# Antibody Fv mutations against a Paenibacillus Rho termination factor N-terminal domain-containing protein

Target sequence: MPKVLKDFRDRHTRKIYRIDSDYDVTNEDYLKHLQNLGYVEVDLEDMTKEELLDYAKAKEIGGVNATMKKADILETIKAVP

Starting Fv, each chain numbered sequentially: VH: QVQLQQSGAELVKPGASVKLSCKASGYTFTSYDMYWVKQRPGQGLEWIGEIFPKDGETNFNEKFKSKATLTVDKSSSTAYMQLSSLTSEDSAVYYCTREEVPDYWGQGTLVTVSA VL: DIQMTQSPASLSVSVGETVTITCRASENIYLSLAWYQQKQGKSPQLLVYAAFKLADGVPSRFSGSGSGTQYSLKINSLQSEDFGSYYCQHLRLDSSTFGGGTKLEIK

Modelled complex:
Amino acid sequence: MPKVLKDFRDRHTRKIYRIDSDYDVTNEDYLKHLQNLGYVEVDLEDMTKEELLDYAKAKEIGGVNATMKKADILETIKAVP
Amino acid sequence: QVQLQQSGAELVKPGASVKLSCKASGYTFTSYDMYWVKQRPGQGLEWIGEIFPKDGETNFNEKFKSKATLTVDKSSSTAYMQLSSLTSEDSAVYYCTREEVPDYWGQGTLVTVSA
Amino acid sequence: DIQMTQSPASLSVSVGETVTITCRASENIYLSLAWYQQKQGKSPQLLVYAAFKLADGVPSRFSGSGSGTQYSLKINSLQSEDFGSYYCQHLRLDSSTFGGGTKLEIK
């Protein structure tokens, strides 16, 4: 279960989540929203292929492109110190 | 197809109130926050506040808390912003927006406050 | 509340050049930063969200980067349609703050 990074109240369930607790995912779109706003952690393995390509571009990581499989893109990203 | 259709331009006098509308279509209105943004001519964007249509809960930029009132009509999928005690500082374009990805913006409503 | 300091306020450049616009937050914002483009007379359009994710339909010459308090939007090989105003935005569940904007003009 993904970790909470900042205190918040879930707008759907009204449950209060504290930093370092586990987030109980019940809505994937809302999870993505919380992750985009920095309330819930994001693992590289949970990103889409397109998001991983955007991430690599942001970090100036070469050797990846859209013709590669996600797993190979992820392996290349993780190999960078 | 998601659309946010805003009401037409307003020409109003100082001290009056005006109520702007934003009609949503193409998505579940009650599932997403609606934000309001102000832009004075030639100037940047200012966040006014937000409303969650499901329960009507609001949050405001402190600067606008006594100026703006946000409401919704769930049956017509329409958000409203009322601006009170208008002054020339309130002359601006006002946008409604659904800011979750993908985002959607209304076309803006021009409010002109003139004596 | 969080302050967003955007720079430069304006920039005069030629087609084909590379442009970098920056935003600095008054505290760590945990990648919760968006970039918008606004053409004169039009509503803003999302370019980048979550600091680095490109919105659908946005050309790959746009990219976002940064962490902590320092963030950038980069436009490689500027095109004529890229002129306009650019804004950063920090989003929270209960508030939002825009940067002051950058006007990008043709030289």

All structures and effects on binding here were computed, and none was tested experimentally.

## Round 1: light serine 32 to threonine, arginine 92 to lysine

Light Ser32 lay against target Leu37 and hydrogen-bonded to its backbone, while light Arg92 grazed target Leu37 and Tyr39. The pair brought a large predicted loss against the starting design, the first incumbent. No reliable binding pose emerged. Threonine's extra methyl may have crowded the hydrogen bond, but neither mutation was tested alone.

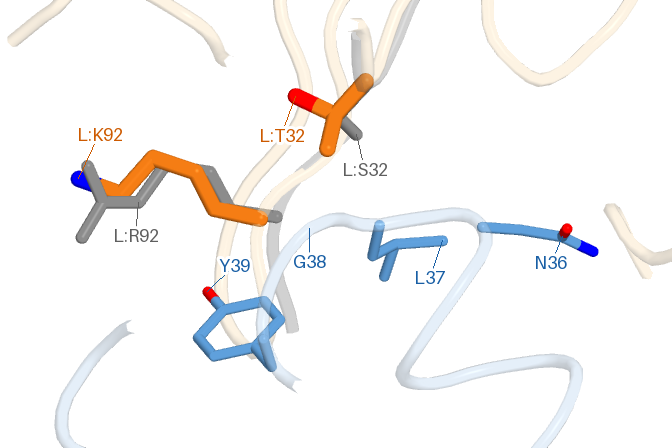
Light Thr32 and Lys92 overlaid on the earlier pose near target Leu37 and Tyr39, with old side chains gray, new ones orange and target residues blue. Only one of the repeated predictions is pictured each time, with dashes for its possible hydrogen bonds; some don't hold up in repeat predictions, and the text doesn't count them.

## Round 2: light leucine 31 to phenylalanine

Light Leu31, in CDR-L1, only brushed target Asn36. Replacing it was a predicted loss. The ring reached target Ala58 and Lys59, but light Lys53 lost its salt bridge to target Glu51 and light Leu54 its backbone hydrogen bond to target Asp54. The added bulk probably shifted neighboring CDR-L2.

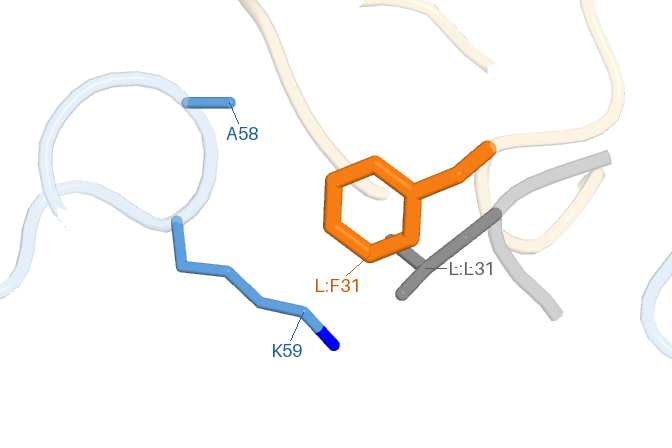
Light leucine 31 to phenylalanine, with target Ala58 and Lys59.

## Round 3: light tyrosine 49 to asparagine

Light Tyr49, a framework residue, rested on Asn36 in a target helix. A large predicted loss followed. Asparagine scarcely reached Asn36, and light Lys53's salt bridge disappeared, suggesting that the ring had supported the surrounding interface.

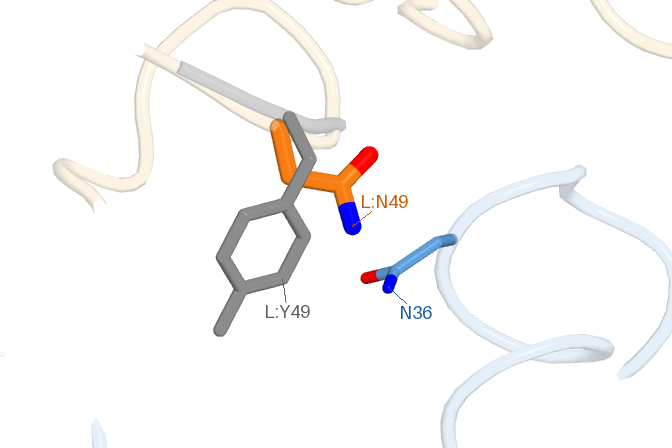
Light tyrosine 49 to asparagine in the new pose, beside target Asn36.

## Round 4: light tyrosine 49 to glycine

This mutation removed the side chain facing target Asn36 entirely. The predicted loss was large, and the complex could not be modeled with confidence. Like asparagine, glycine presumably left a gap.

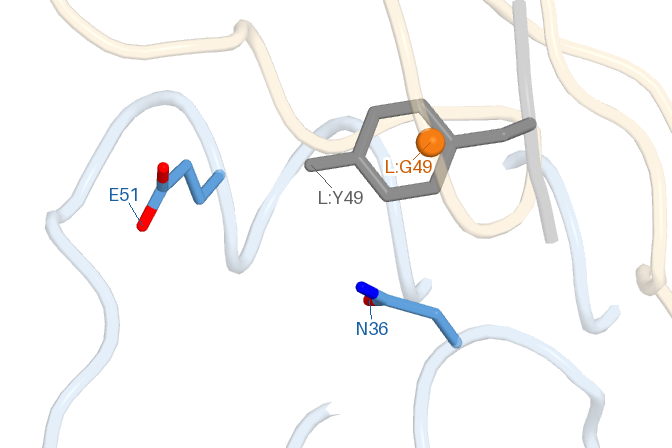
Light tyrosine 49 to glycine, with target Asn36 and Glu51.

## Round 5: heavy glutamate 99 to isoleucine; light lysine 53 to phenylalanine, leucine 91 to tyrosine, arginine 92 to aspartate

Heavy Glu99 had no stable target contact. Light Lys53 hydrogen-bonded to target Asn36 and paired with Glu51, light Leu91 pressed on target Leu37, and light Arg92 was peripheral. Together the mutations gave a large predicted loss. With no dependable pose, the cause stayed unclear.

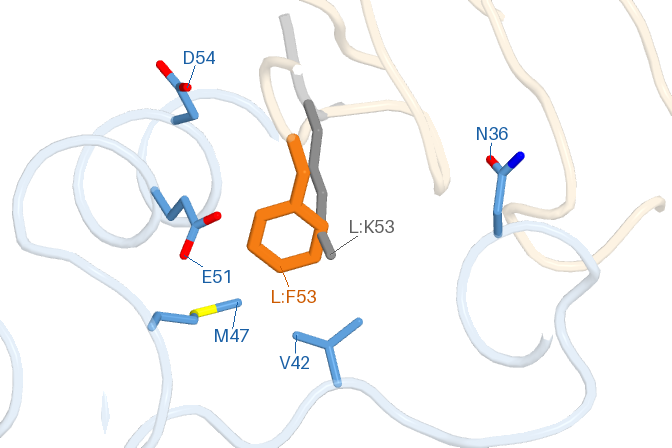
Light lysine 53 to phenylalanine, near target Asn36, Met47 and Glu51.

## Round 6: light lysine 53 to phenylalanine

Here the CDR-L2 lysine bonded to target Asn36 and Glu51 was replaced alone. The result was a predicted gain, and the variant became the incumbent. Phe53 settled against target Met47 and Glu51. Covering nonpolar surface was probably worth more than the lysine's polar bonds, which compete with water. Round 5's loss therefore seemed to involve the other mutations.

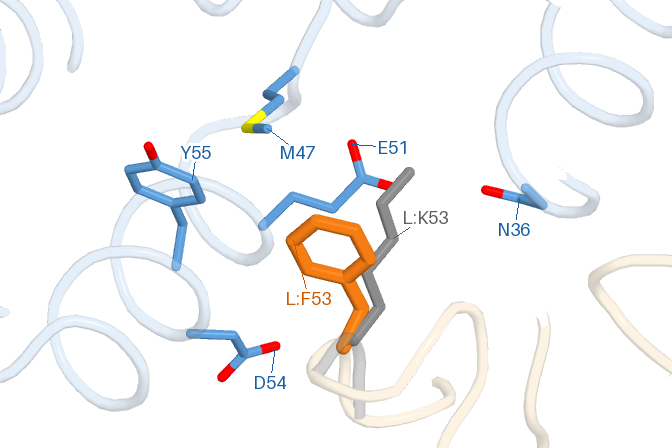
Light lysine 53 to phenylalanine, beside target Met47, Glu51 and Tyr55.

## Round 7: heavy serine 31 to aspartate; light leucine 91 to serine

Heavy Ser31 made a backbone hydrogen bond to target Arg11, and light Leu91 touched target Leu37. The variant showed a large predicted loss and an uncertain pose. Breaking the leucine pairing was a plausible cause, though not an isolated one.

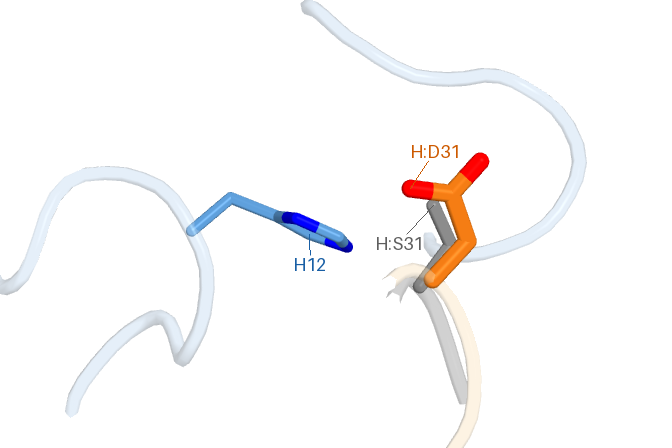
Heavy serine 31 to aspartate overlaid on the earlier pose, near target His12.

## Round 8: light alanine 50 to histidine, leucine 93 to glycine

Light Ala50 sat against target Asn36. Light Leu93, in CDR-L3, nestled among target Phe8, Leu34, Leu37 and Tyr39, its backbone hydrogen-bonded to Tyr39. The outcome was a large predicted loss. His50 met target Val42, Gly93 kept only glancing contacts, and the heavy chain's salt bridges to target Arg14 vanished. Emptying the hydrophobic pocket likely contributed.

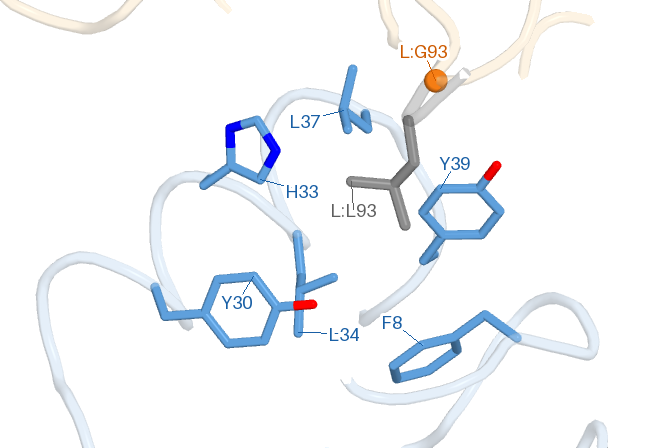
Light leucine 93 to glycine, among target Phe8, Leu34, Leu37 and Tyr39.

## Round 9: heavy glutamate 100 to tyrosine

Heavy Glu100, in CDR-H3, formed a salt bridge with target Arg11 and leaned on His33. Predicted binding was essentially unchanged, so the incumbent stayed. Tyrosine covered target Asp29, Tyr30 and His33 and hydrogen-bonded to His12, while heavy Glu50 picked up Arg11. Lost hydrogen bonds from heavy Ser31 and light Ser32 may have offset this.

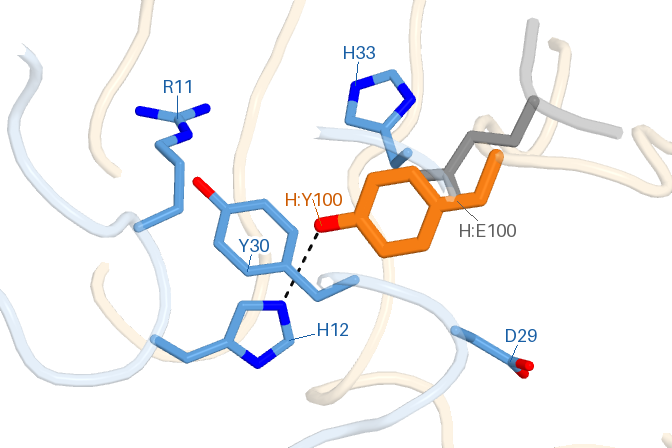
Heavy glutamate 100 to tyrosine, with target Arg11, His12, Asp29, Tyr30 and His33.

## Round 10: light tyrosine 30 to histidine

Light Tyr30 only skimmed target Gly38 in the incumbent. The mutation was predicted to be neutral and was not kept. Histidine made no lasting contact, suggesting that this position contributed little.

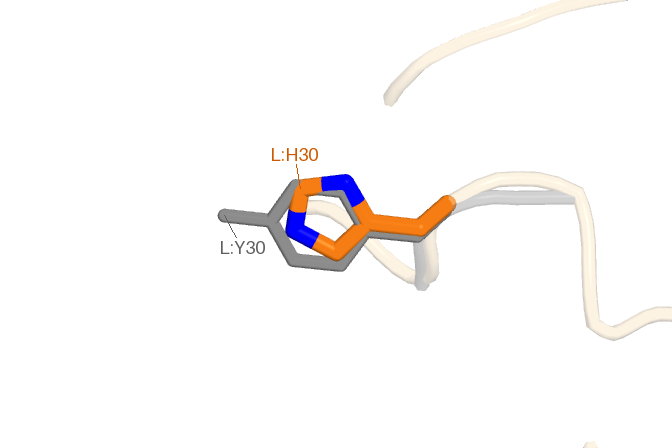
Light tyrosine 30 to histidine, with no target residue close enough to show.

## Round 11: heavy aspartate 33 to glutamate, glutamate 100 to asparagine; light phenylalanine 52 to leucine, leucine 54 to methionine

Heavy Asp33 and Glu100 both paired with target Arg11. Light Phe52 lay on target Ala58 and Lys59, and light Leu54 held target Asp54 through packing and a backbone hydrogen bond. A predicted gain made this set the incumbent. Glu33 kept the salt bridge, Leu52 kept Ala58, and Met54 kept both Asp54 contacts. Asn100 disengaged, while heavy Glu99 now touched target His33. The longer Glu33 may have fitted Arg11 better, but no single mutation could be credited.

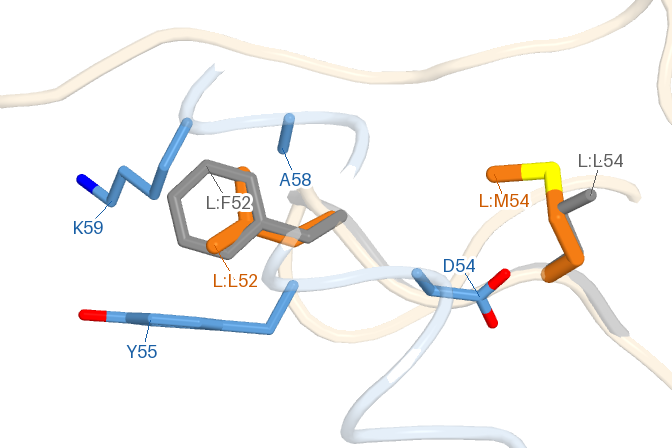
Light phenylalanine 52 to leucine and leucine 54 to methionine, near target Asp54 and Ala58.

## Round 12: heavy glutamate 99 to leucine, asparagine 100 to tyrosine

Heavy Glu99 now paired with target Arg11 and touched His33, whereas heavy Asn100 had no steady partner. The two mutations produced a predicted gain and were carried forward. Tyr100 spread over target Asp29, Tyr30 and His33, and Leu99 just grazed His33. Heavy Glu50 took up Arg11, and heavy Lys54 bonded to the backbone of target His12. Unlike in round 9, tyrosine replaced an idle residue, which, along with its new neighbors, may explain the difference.

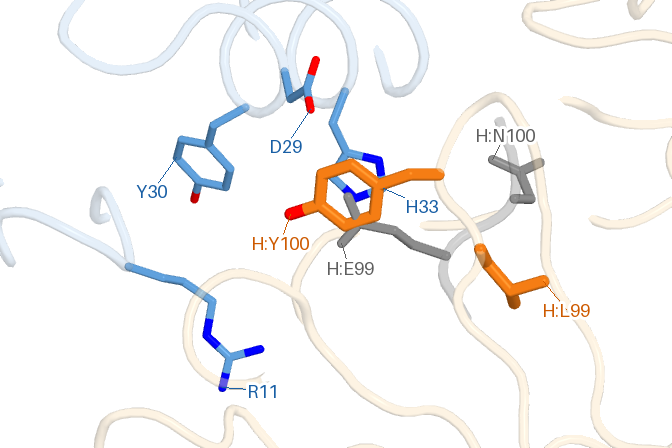
Heavy glutamate 99 to leucine and asparagine 100 to tyrosine, with target Arg11, Asp29, Tyr30 and His33.

## Round 13: heavy glutamate 33 to aspartate; light tyrosine 49 to tryptophan

Heavy Glu33 both paired with and lay along target Arg11. Light Tyr49 touched target Asn36 and hydrogen-bonded to Glu51. This combination came out as a predicted loss. Asp33 retained only the salt bridge, and Trp49 reached target Lys32 but dropped the hydrogen bond. Either sacrifice could have outweighed the new contacts.

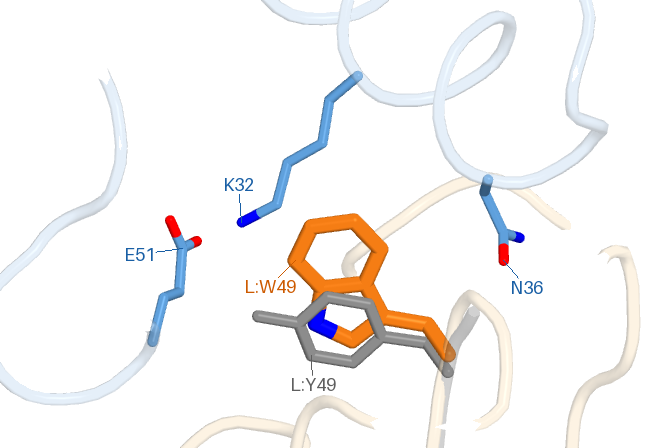
Light tyrosine 49 to tryptophan, with target Lys32, Asn36 and Glu51.

## Round 14: heavy tyrosine 32 to aspartate; light leucine 93 to phenylalanine

Heavy Tyr32 hydrogen-bonded to target Asp29, and light Leu93 filled the pocket beside target Phe8. The models gave a large predicted loss and no trustworthy pose. Repulsion between the aspartates or crowding in the pocket could have been responsible.

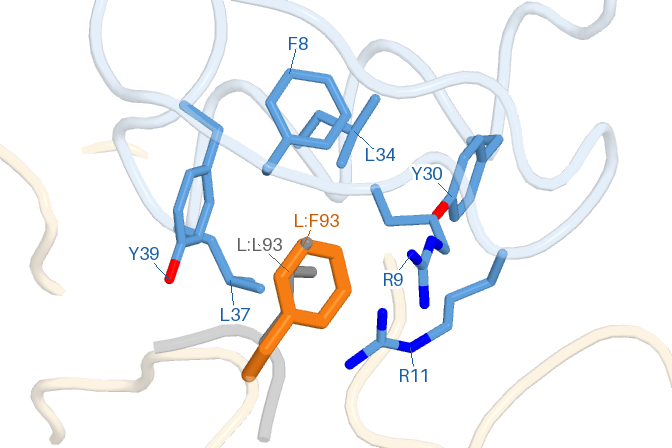
Light leucine 93 to phenylalanine, among target Phe8, Leu34, Leu37 and Tyr39.

## Round 15: heavy phenylalanine 52 to tyrosine, tyrosine 100 to histidine; light arginine 92 to aspartate, leucine 93 to isoleucine

Heavy Phe52 rested on target Arg11 and His12, and heavy Tyr100 on target Asp29, Tyr30 and His33. Light Arg92 bordered the pocket that light Leu93 occupied. The predicted loss was large. Asp92 hydrogen-bonded to target Tyr39, but Tyr52 lost His12, His100 detached, and Ile93 gave up Leu37 and its backbone bond. Poorer packing on both chains probably added up.

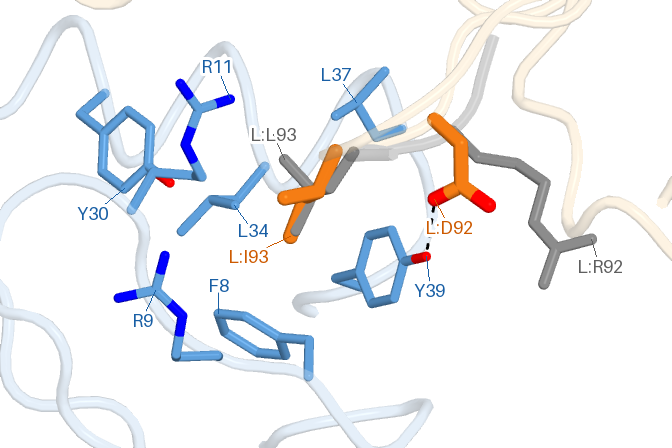
Light arginine 92 to aspartate and leucine 93 to isoleucine, near target Phe8, Leu37 and Tyr39.

## Round 16: heavy tyrosine 35 to aspartate; light tyrosine 49 to lysine, leucine 52 to isoleucine, leucine 93 to phenylalanine

Heavy Tyr35 brushed target His33. Light Tyr49 engaged target Asn36 and Glu51, light Leu52 touched target Ala58, and light Leu93 sat in its pocket. These mutations led to a large predicted loss. Asp35 made no steady contact, and Lys49 and Ile52 made only faint ones. Phe93 reached target Arg9 but left Leu34 and Leu37, hinting at a poor fit, although its share of the loss was unknown.

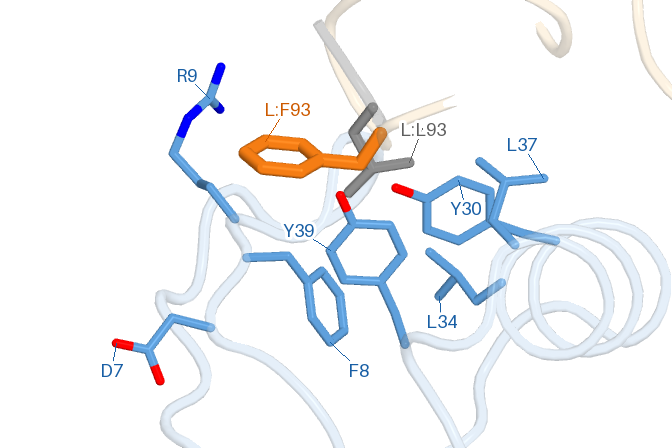
Light leucine 93 to phenylalanine, with target Phe8, Arg9 and Tyr39.

## The resulting design and the target's preferences

The round 12 incumbent was best overall, a large predicted gain over the start with a confidently modeled interface. It carried heavy Glu33, Leu99 and Tyr100 and light Leu52, Phe53 and Met54.

Final Fv: VH: QVQLQQSGAELVKPGASVKLSCKASGYTFTSYEMYWVKQRPGQGLEWIGEIFPKDGETNFNEKFKSKATLTVDKSSSTAYMQLSSLTSEDSAVYYCTRLYVPDYWGQGTLVTVSA VL: DIQMTQSPASLSVSVGETVTITCRASENIYLSLAWYQQKQGKSPQLLVYAALFMADGVPSRFSGSGSGTQYSLKINSLQSEDFGSYYCQHLRLDSSTFGGGTKLEIK

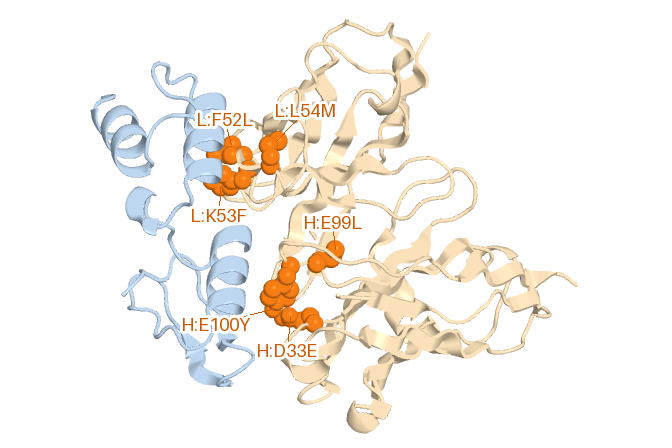
The final complex, target pale blue and binder pale orange, with mutated side chains as orange spheres.

On the heavy chain, the predictions favored acids at 33, 50, 55 and 57 facing target Arg9, Arg11 and Arg14. They also favored aromatic rings: Phe52 against target Arg11 and His12, and Tyr32 and Tyr100 around target Asp29.

On the light chain, they favored tyrosine at 49 against target Asn36 and Glu51, phenylalanine at 53 beside target Met47, Ser32 and Leu91 on target Leu37, and leucine at 93 in the hydrophobic pocket. They argued against shrinking light Tyr49 or putting a ring at light 31. Every variant that altered light Ser32, Leu91 or Leu93 was also a predicted loss, though always alongside other mutations.